# Fitting a minibinder to a bacterial Pleckstrin homology domain

The target, a Pleckstrin homology domain-containing protein from Bacillota: MYKFDCVEINDDLDLFQIKQGTLGTFKINDIKNIKIAYEQADFKGKTKPFLHQYIGGASFFTAMEPKIYVGIKIITKTDEILAIYISNTPVLFNSSLYLNDEKIAKKVLKKFNTIIEQKKVV

The starting 67-residue minibinder: GPLSPEEKRAFSARFFKKFAQNLTDLINYIEDVLEENGKPSEEELDVIRERLRELIDDYERYLKIIA

The two are predicted to dock like this:
Amino acid sequence: MYKFDCVEINDDLDLFQIKQGTLGTFKINDIKNIKIAYEQADFKGKTKPFLHQYIGGASFFTAMEPKIYVGIKIITKTDEILAIYISNTPVLFNSSLYLNDEKIAKKVLKKFNTIIEQKKVV
Amino acid sequence: GPLSPEEKRAFSARFFKKFAQNLTDLINYIEDVLEENGKPSEEELDVIRERLRELIDDYERYLKIIA
């Protein structure tokens, strides 16, 4: 059992429980694709998760960098999209909060990838 | 007042650095979409179109400022 604020992973049962995002319990074996993703804060909860991904920054003429949610995008074998949001609140790109959330996202993703890769061996 | 030649050069360098970053972001978005499903959905096509419009609007505004 691996516990993060946003997700709990039970490797022994092939399950994970999303605590922030697409709430529920899901099978690790149902994961087709998993990656870190960034959602523009204005669209969170208003469109399909990560439809409005944010990568890199605002328009040159915008007075302020947009706020985002750092998360993990999962596509299932039935092509459903699951979201795990690392960020609890919107964060500014490259802020200290953003960098901390990205560090946590990398740890969560590494844990998933390790488990998925172990299931492919033998 | 109007920008000096040196101010235009500095402004252009900053603009194109950001413009290139934004183009790279759109390319990455398109590549992610293709990797996931092989082709964009209608919703994703609309996102791509809106991002292209924003890039064009930025470029046109830049041209008016530097003129």

Two binder helices lie against a target loop running from K48 to E65, which offers hydrophobic L51, I55, F60 and F61 and the backbone of G56, G57 and A58. Neighboring target strands contribute K35, K73 and I75.

All structures and outcomes here are computed, and none has been checked by experiment. Each candidate is built on and compared with the baseline, the best design so far. Residues belong to the binder unless assigned to the target.

## The charged edge and the second helix

D32, on the first helix, forms a salt bridge with the target's K35, while E43, on the second, pairs with its K48 and rests on its L51. Which way does D32W/E43I move binding? Downward, in the prediction. The candidate finds no reliable placement. Losing acids that face lysines is a plausible cause, though the substitutions cannot be judged separately.

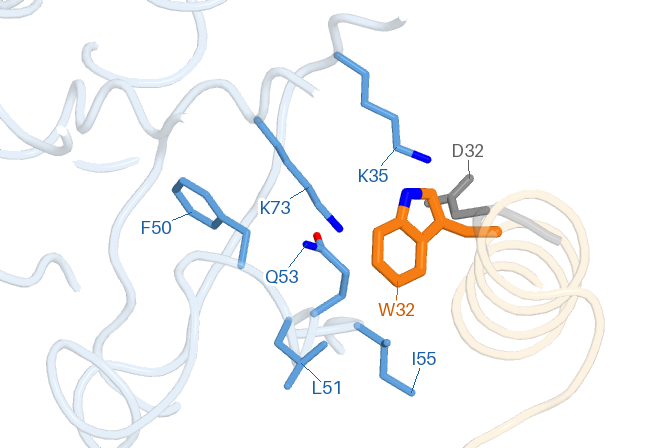
D32W near the target's K35, Q53 and K73, with the old side chain gray, the new one orange and target residues blue. Only one of the repeated predictions is pictured each time, with dashes for its possible hydrogen bonds; the description keeps to bonds found in a majority of the models.

D32E/R61E lengthens the acid facing the target's K35 and reverses the charge of a second-helix residue lying against its F61. Would dropping this candidate mean missing a better binder? No, predicted binding declines, and its position is uncertain. Glutamate preserves the charge at 32, so either its extra length or the loss of arginine could matter.

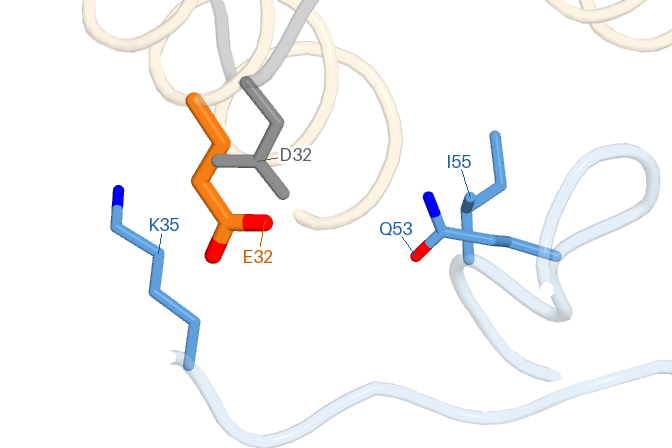
D32E beside the target's K35, Q53 and I55.

On the second helix, E44 grazes the target's L51 and R51 hydrogen-bonds to the backbone of its Q53. Does E44K/R51L impair binding? Yes, it is predicted to, and no dependable arrangement emerges. Leucine's side chain cannot donate a hydrogen bond, but the charge reversal at 44 may also contribute.

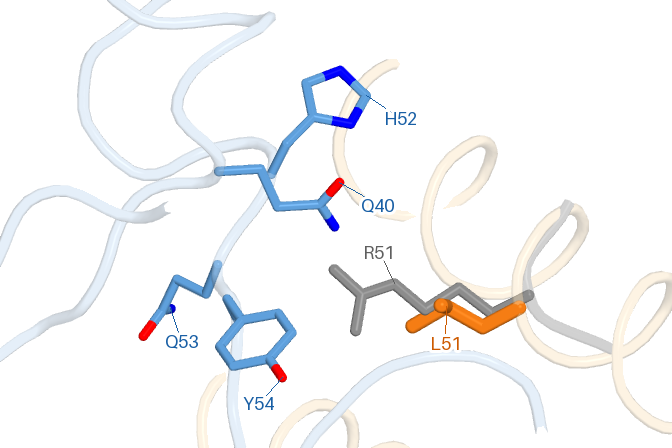
R51L near the target's H52, Q53 and Y54, laid onto the baseline pose.

What does E43M alone do, replacing the acid that meets the target's K48 and L51? Computed binding deteriorates, with no settled pose. Methionine could suit a leucine neighbor but cannot pair with lysine, suggesting that charge is useful here.

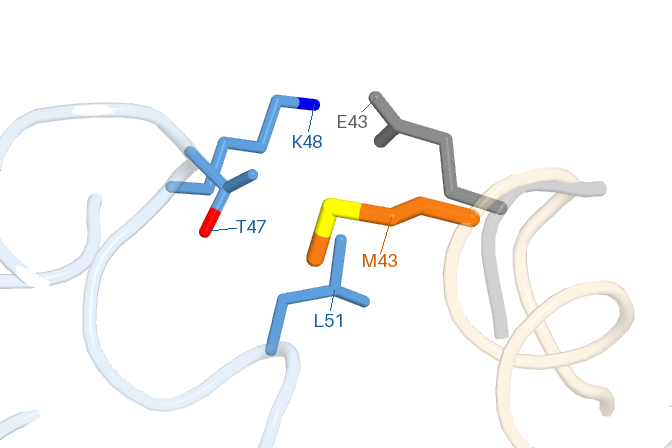
E43M near the target's K48 and L51, laid onto the baseline pose.

## Along the glycine loop

N37, on the first helix, only brushes the target's D79, and E54, on the second, has no consistent partner. Would skipping N37Q/E54M forfeit a better binder? Yes, it is predicted to bind better and becomes the baseline. M54 packs against the target's S59, Q37 makes no lasting contact, and E36 gains a salt bridge to the target's K35. Methionine's flexible, nonpolar chain may fill spare room, although neither substitution is tested alone.

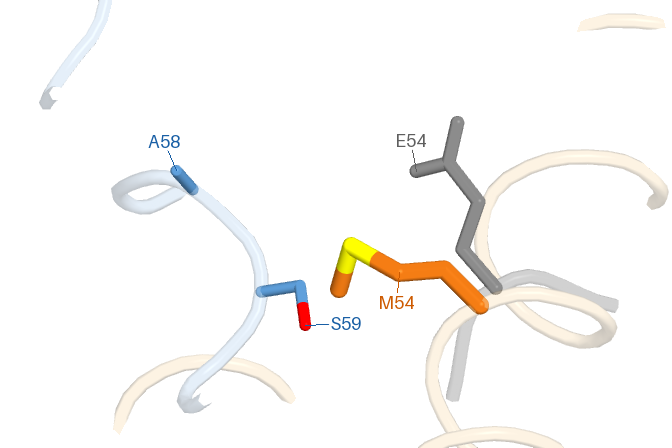
E54M beside the target's A58 and S59.

D25, on the first helix, lies against the target's I55 and G56 and hydrogen-bonds to that glycine's backbone. Does D25T hurt? Yes, predicted binding falls sharply, and the binder cannot be placed with confidence. Threonine probably lacks the reach and charge that let aspartate engage this backbone.

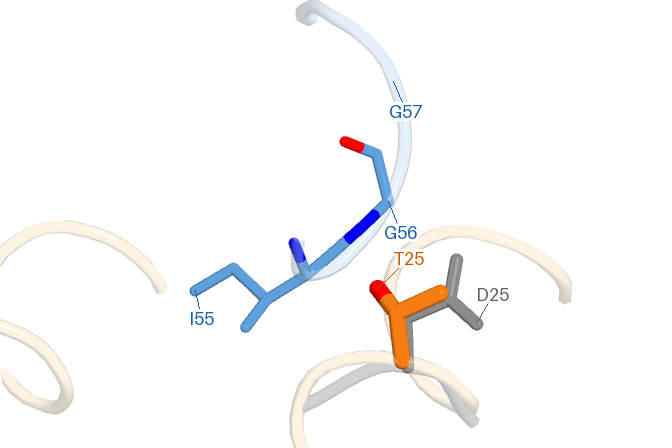
D25T near the target's I55, G56 and G57, laid onto the baseline pose.

R14A/D25S trims that same aspartate along with a first-helix arginine resting on the target's F60. Where does binding go? Steeply down, by prediction. A14 still touches the target's F60, but S25 merely skims its I55, G56 and F93. Y29 loses its hydrogen bond to the target's L51 backbone, and E36 leaves the target's I75, suggesting a wider shift.

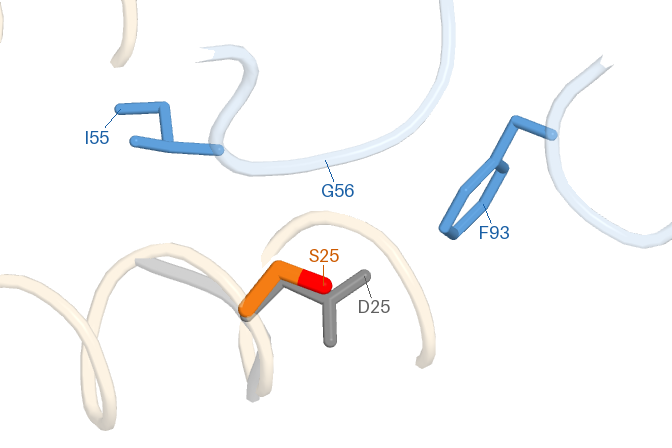
D25S near the target's I55, G56 and F93, with the baseline binder laid onto the new pose.

D32 still pairs with the target's K35, while R51 now bonds to its G57 backbone. Would discarding D32K/R51K lose an improvement? No, modelled binding is far weaker, with no trustworthy pose. K32 would face a like charge, and K51 lacks arginine's broad hydrogen-bonding tip; either could be responsible.

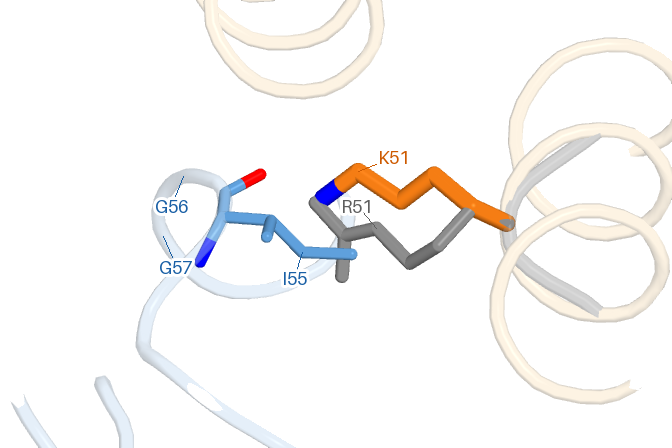
R51K near the target's I55, G56 and G57, laid onto the baseline pose.

## The phenylalanine patch and the rest of the binding face

K18, on the first helix, lies on the target's F60 and forms a salt bridge with its E65. Does K18Y impair binding? Yes, severely in the prediction, leaving the placement unresolved. A ring might seem a good neighbor for phenylalanine, but tyrosine gives up the positive charge that likely anchors this position.

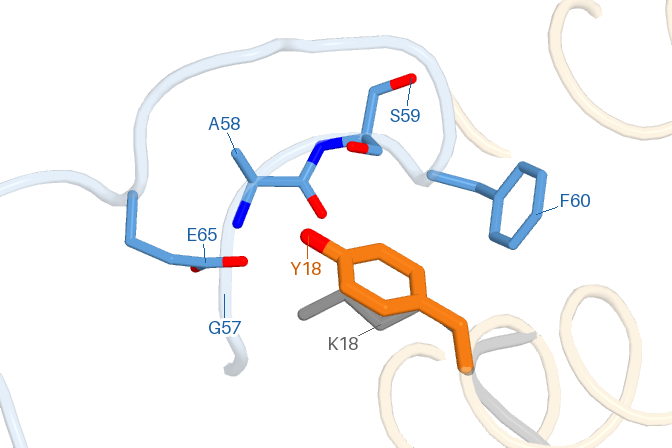
K18Y near the target's F60 and E65, laid onto the baseline pose.

How does D25S fare alone, replacing the aspartate at the target's I55 and G56? Predicted binding deteriorates. S25 touches the target's I55 but loses the backbone bond, and V47 comes off the target's L51. As with threonine, a short hydroxyl side chain seems a poor stand-in. The drop is milder than with R14A/D25S, suggesting that R14A adds its own cost.

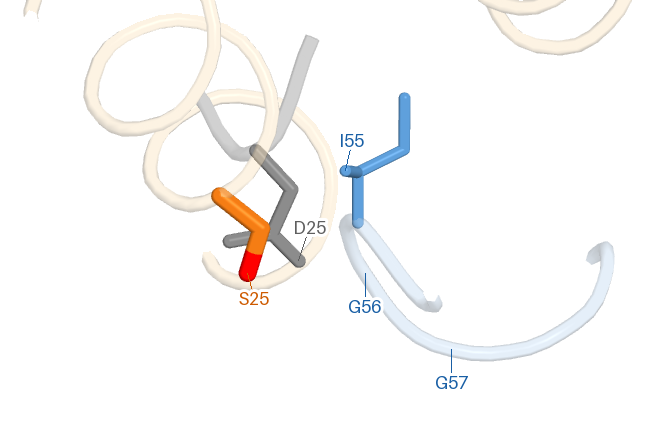
D25S beside the target's I55, G56 and G57.

Q37 has no regular contact with the target. Would leaving out Q37K mean missing a better binder? No, computed binding declines greatly. K37 also lacks a steady partner, yet Y29 and V47 both lose their hold on the target's L51. Local contacts do not explain this, though added positive charge may be unwelcome on a lysine-rich target.

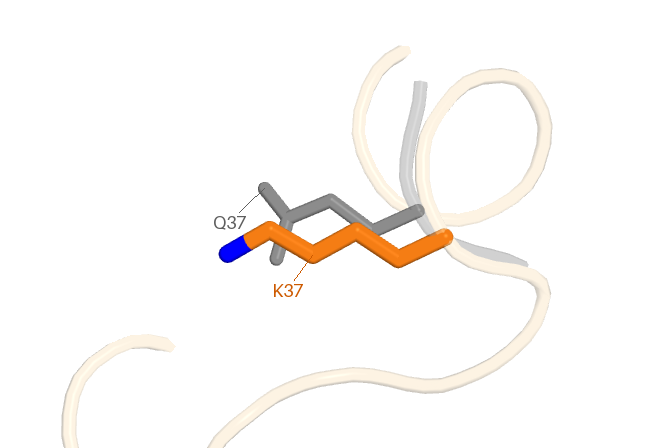
Q37K, with the baseline binder laid onto the new pose and no target residue close enough to draw.

Does R14L, replacing the arginine on the target's F60, weaken binding? Yes, it is expected to. L14 still packs against that ring, as alanine does, so touching it appears insufficient. Arginine's length, or its charge's attraction to an aromatic face, may supply something both lack.

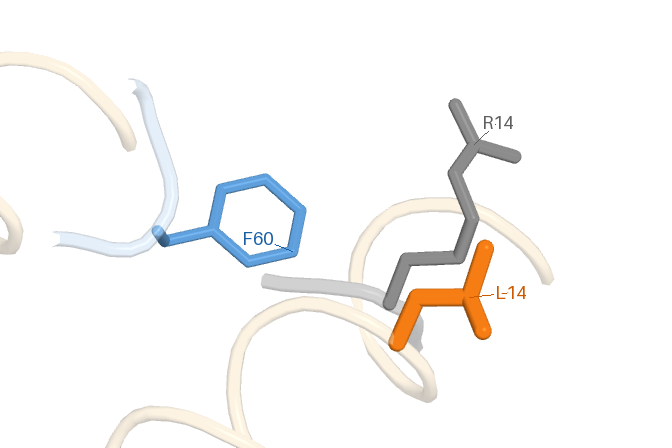
R14L against the target's F60.

R51 bonds to the target's G57 backbone, and Y62, also on the second helix, lightly touches its F61. In which direction does R51H/Y62F shift binding? Neither: predicted binding is about the same, and the baseline stays. H51 only brushes the target's Q40, while F62 keeps the light contact. The arginine's bond may be dispensable, unless Y62F offsets its loss.

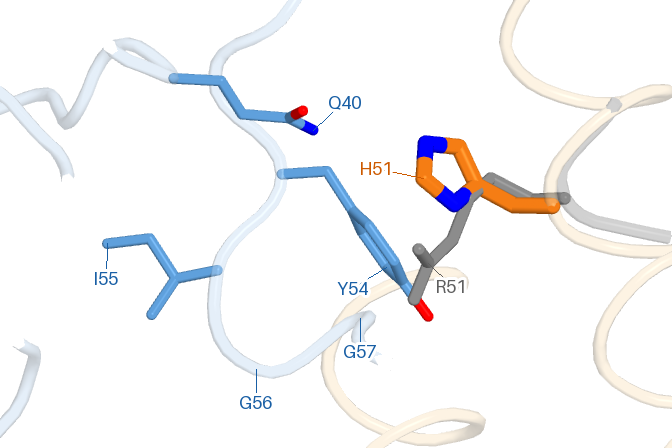
R51H near the target's Q40, Y54 and G57.

R61I puts a branched hydrophobic residue where arginine covers the target's F61. Would passing over it sacrifice a better binder? No, predicted binding is much poorer. I61 retains the contact, but distant Y29 and V47 part from the target's L51. The local packing gives no explanation; as at 14, arginine may suit the ring better than a short hydrocarbon does.

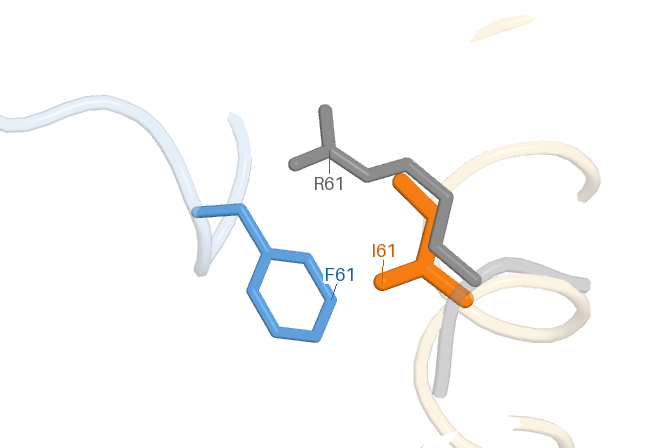
R61I against the target's F61.

## The backbone from G56 to A58

N22, on the first helix, makes only glancing contact with the target's G56, G57 and A58. Does N22Q impair binding? No, predicted binding improves greatly, and this becomes the baseline. Q22 packs on the target's G56 and hydrogen-bonds to the backbone of its G56 and A58. An extra methylene apparently brings the amide within better reach. K18 also bonds to the target's A58 backbone, L26 meets its I55, and E35 replaces E36 in pairing with its K35.

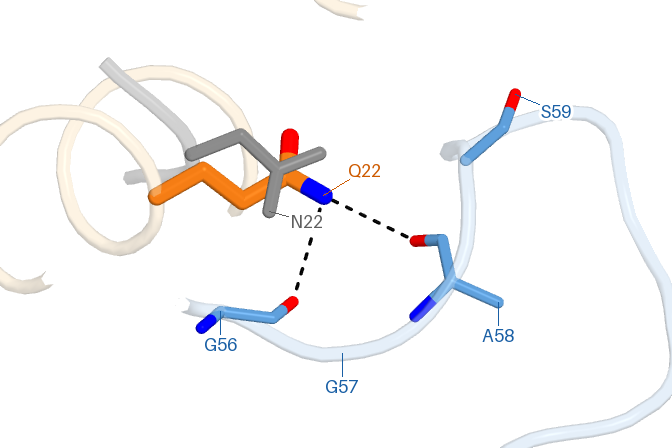
N22Q beside the target's G56, G57, A58 and S59.

Q22N/V47I shortens that amide again and enlarges the second-helix valine on the target's L51. Which way does binding move? Far downward, as modelled. N22 bonds to the target's A58 but not its G56, and I47 moves to its I55, which D25 and L26 leave. D25 also loses its backbone bond. New contacts, including E43 with the target's Q53 and K73, evidently fail to compensate. Undoing N22Q probably costs much, while V47I's share is unknown.

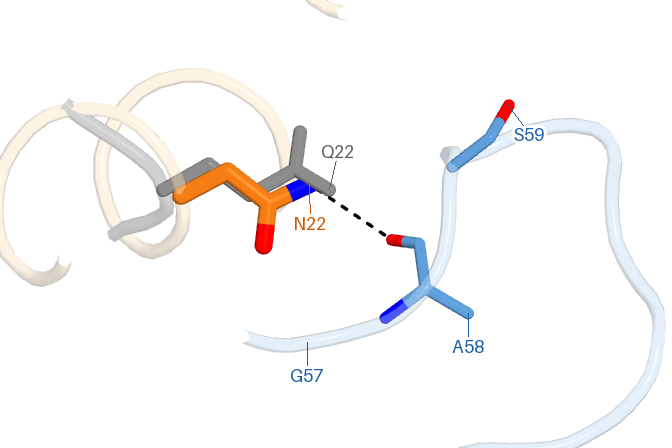
Q22N near the target's G57, A58 and S59, with the baseline binder laid onto the new pose.

K18 now engages the target's A58 backbone, F60 and E65. Would setting K18V aside mean missing a better binder? No, predicted binding drops steeply. V18 keeps only the packing on the target's F60, and Q22 loses its bond to the target's G56. Together with K18Y, this suggests a need for lysine's long chain and charged tip.

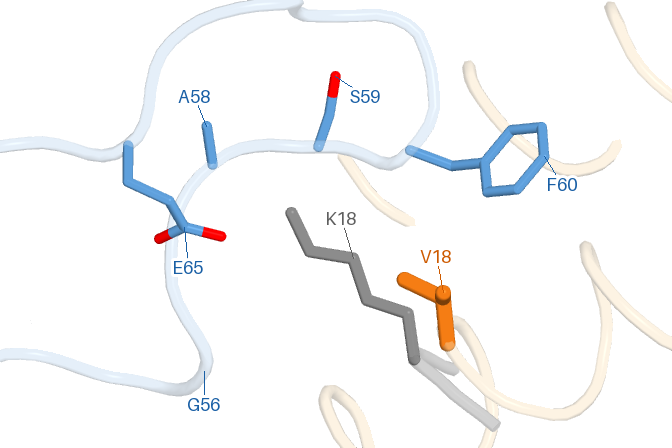
K18V near the target's A58, F60 and E65.

Q22W/D32Y places aromatic rings where glutamine bonds to the target's G56 and A58 and aspartate pairs with its K35. Does this damage binding? Yes, the predicted loss is large, and no convincing pose remains. Crowding at the loop or losing the salt bridge could each explain it.

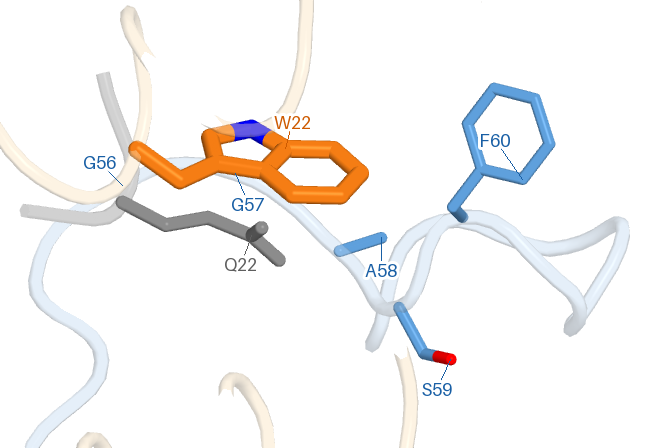
Q22W near the target's G56, A58 and F60, laid onto the baseline pose.

## The interface as a whole

The best design carries N22Q/N37Q/E54M. It is predicted to bind far better than the starting design, with a confidently modelled interface.

Its sequence: GPLSPEEKRAFSARFFKKFAQQLTDLINYIEDVLEEQGKPSEEELDVIRERLRMLIDDYERYLKIIA

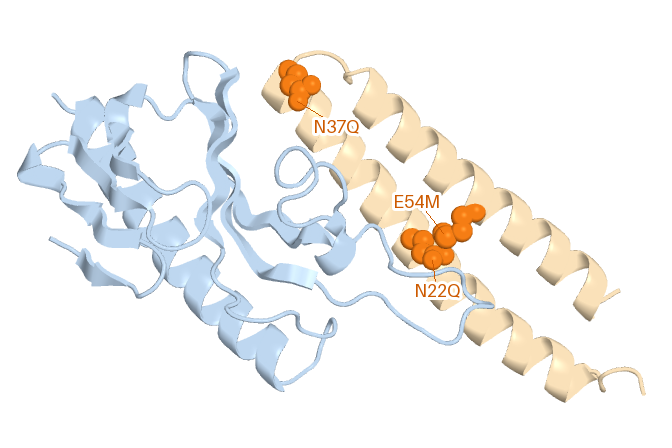
The final complex, with the target pale blue, the binder pale orange and side chains that differ from the start as orange spheres.

The predictions favor polar side chains that reach the target's loop backbone: glutamine at 22 and aspartate at 25, rather than asparagine at the former or serine or threonine at the latter. Around the target's F60 and F61, they favor R14, K18 and R61, with K18 also reaching the target's E65. F11, F15 and I65 pack there too, and D58 bonds to the target's S59, though these positions are not varied.

Further along, the favored design covers the target's L51 and I55 with L26, Y29 and V47, and its S59 with M54, whose benefit is seen only alongside Q37. Acids at 32, 35 and 36 face the target's K35 and K73, and glutamate is preferred to methionine at 43. The predictions argue against lysine at 37, and against trading charged residues at 14, 18, 43 or 61 for the hydrophobic ones tried, even beside a hydrophobic target residue.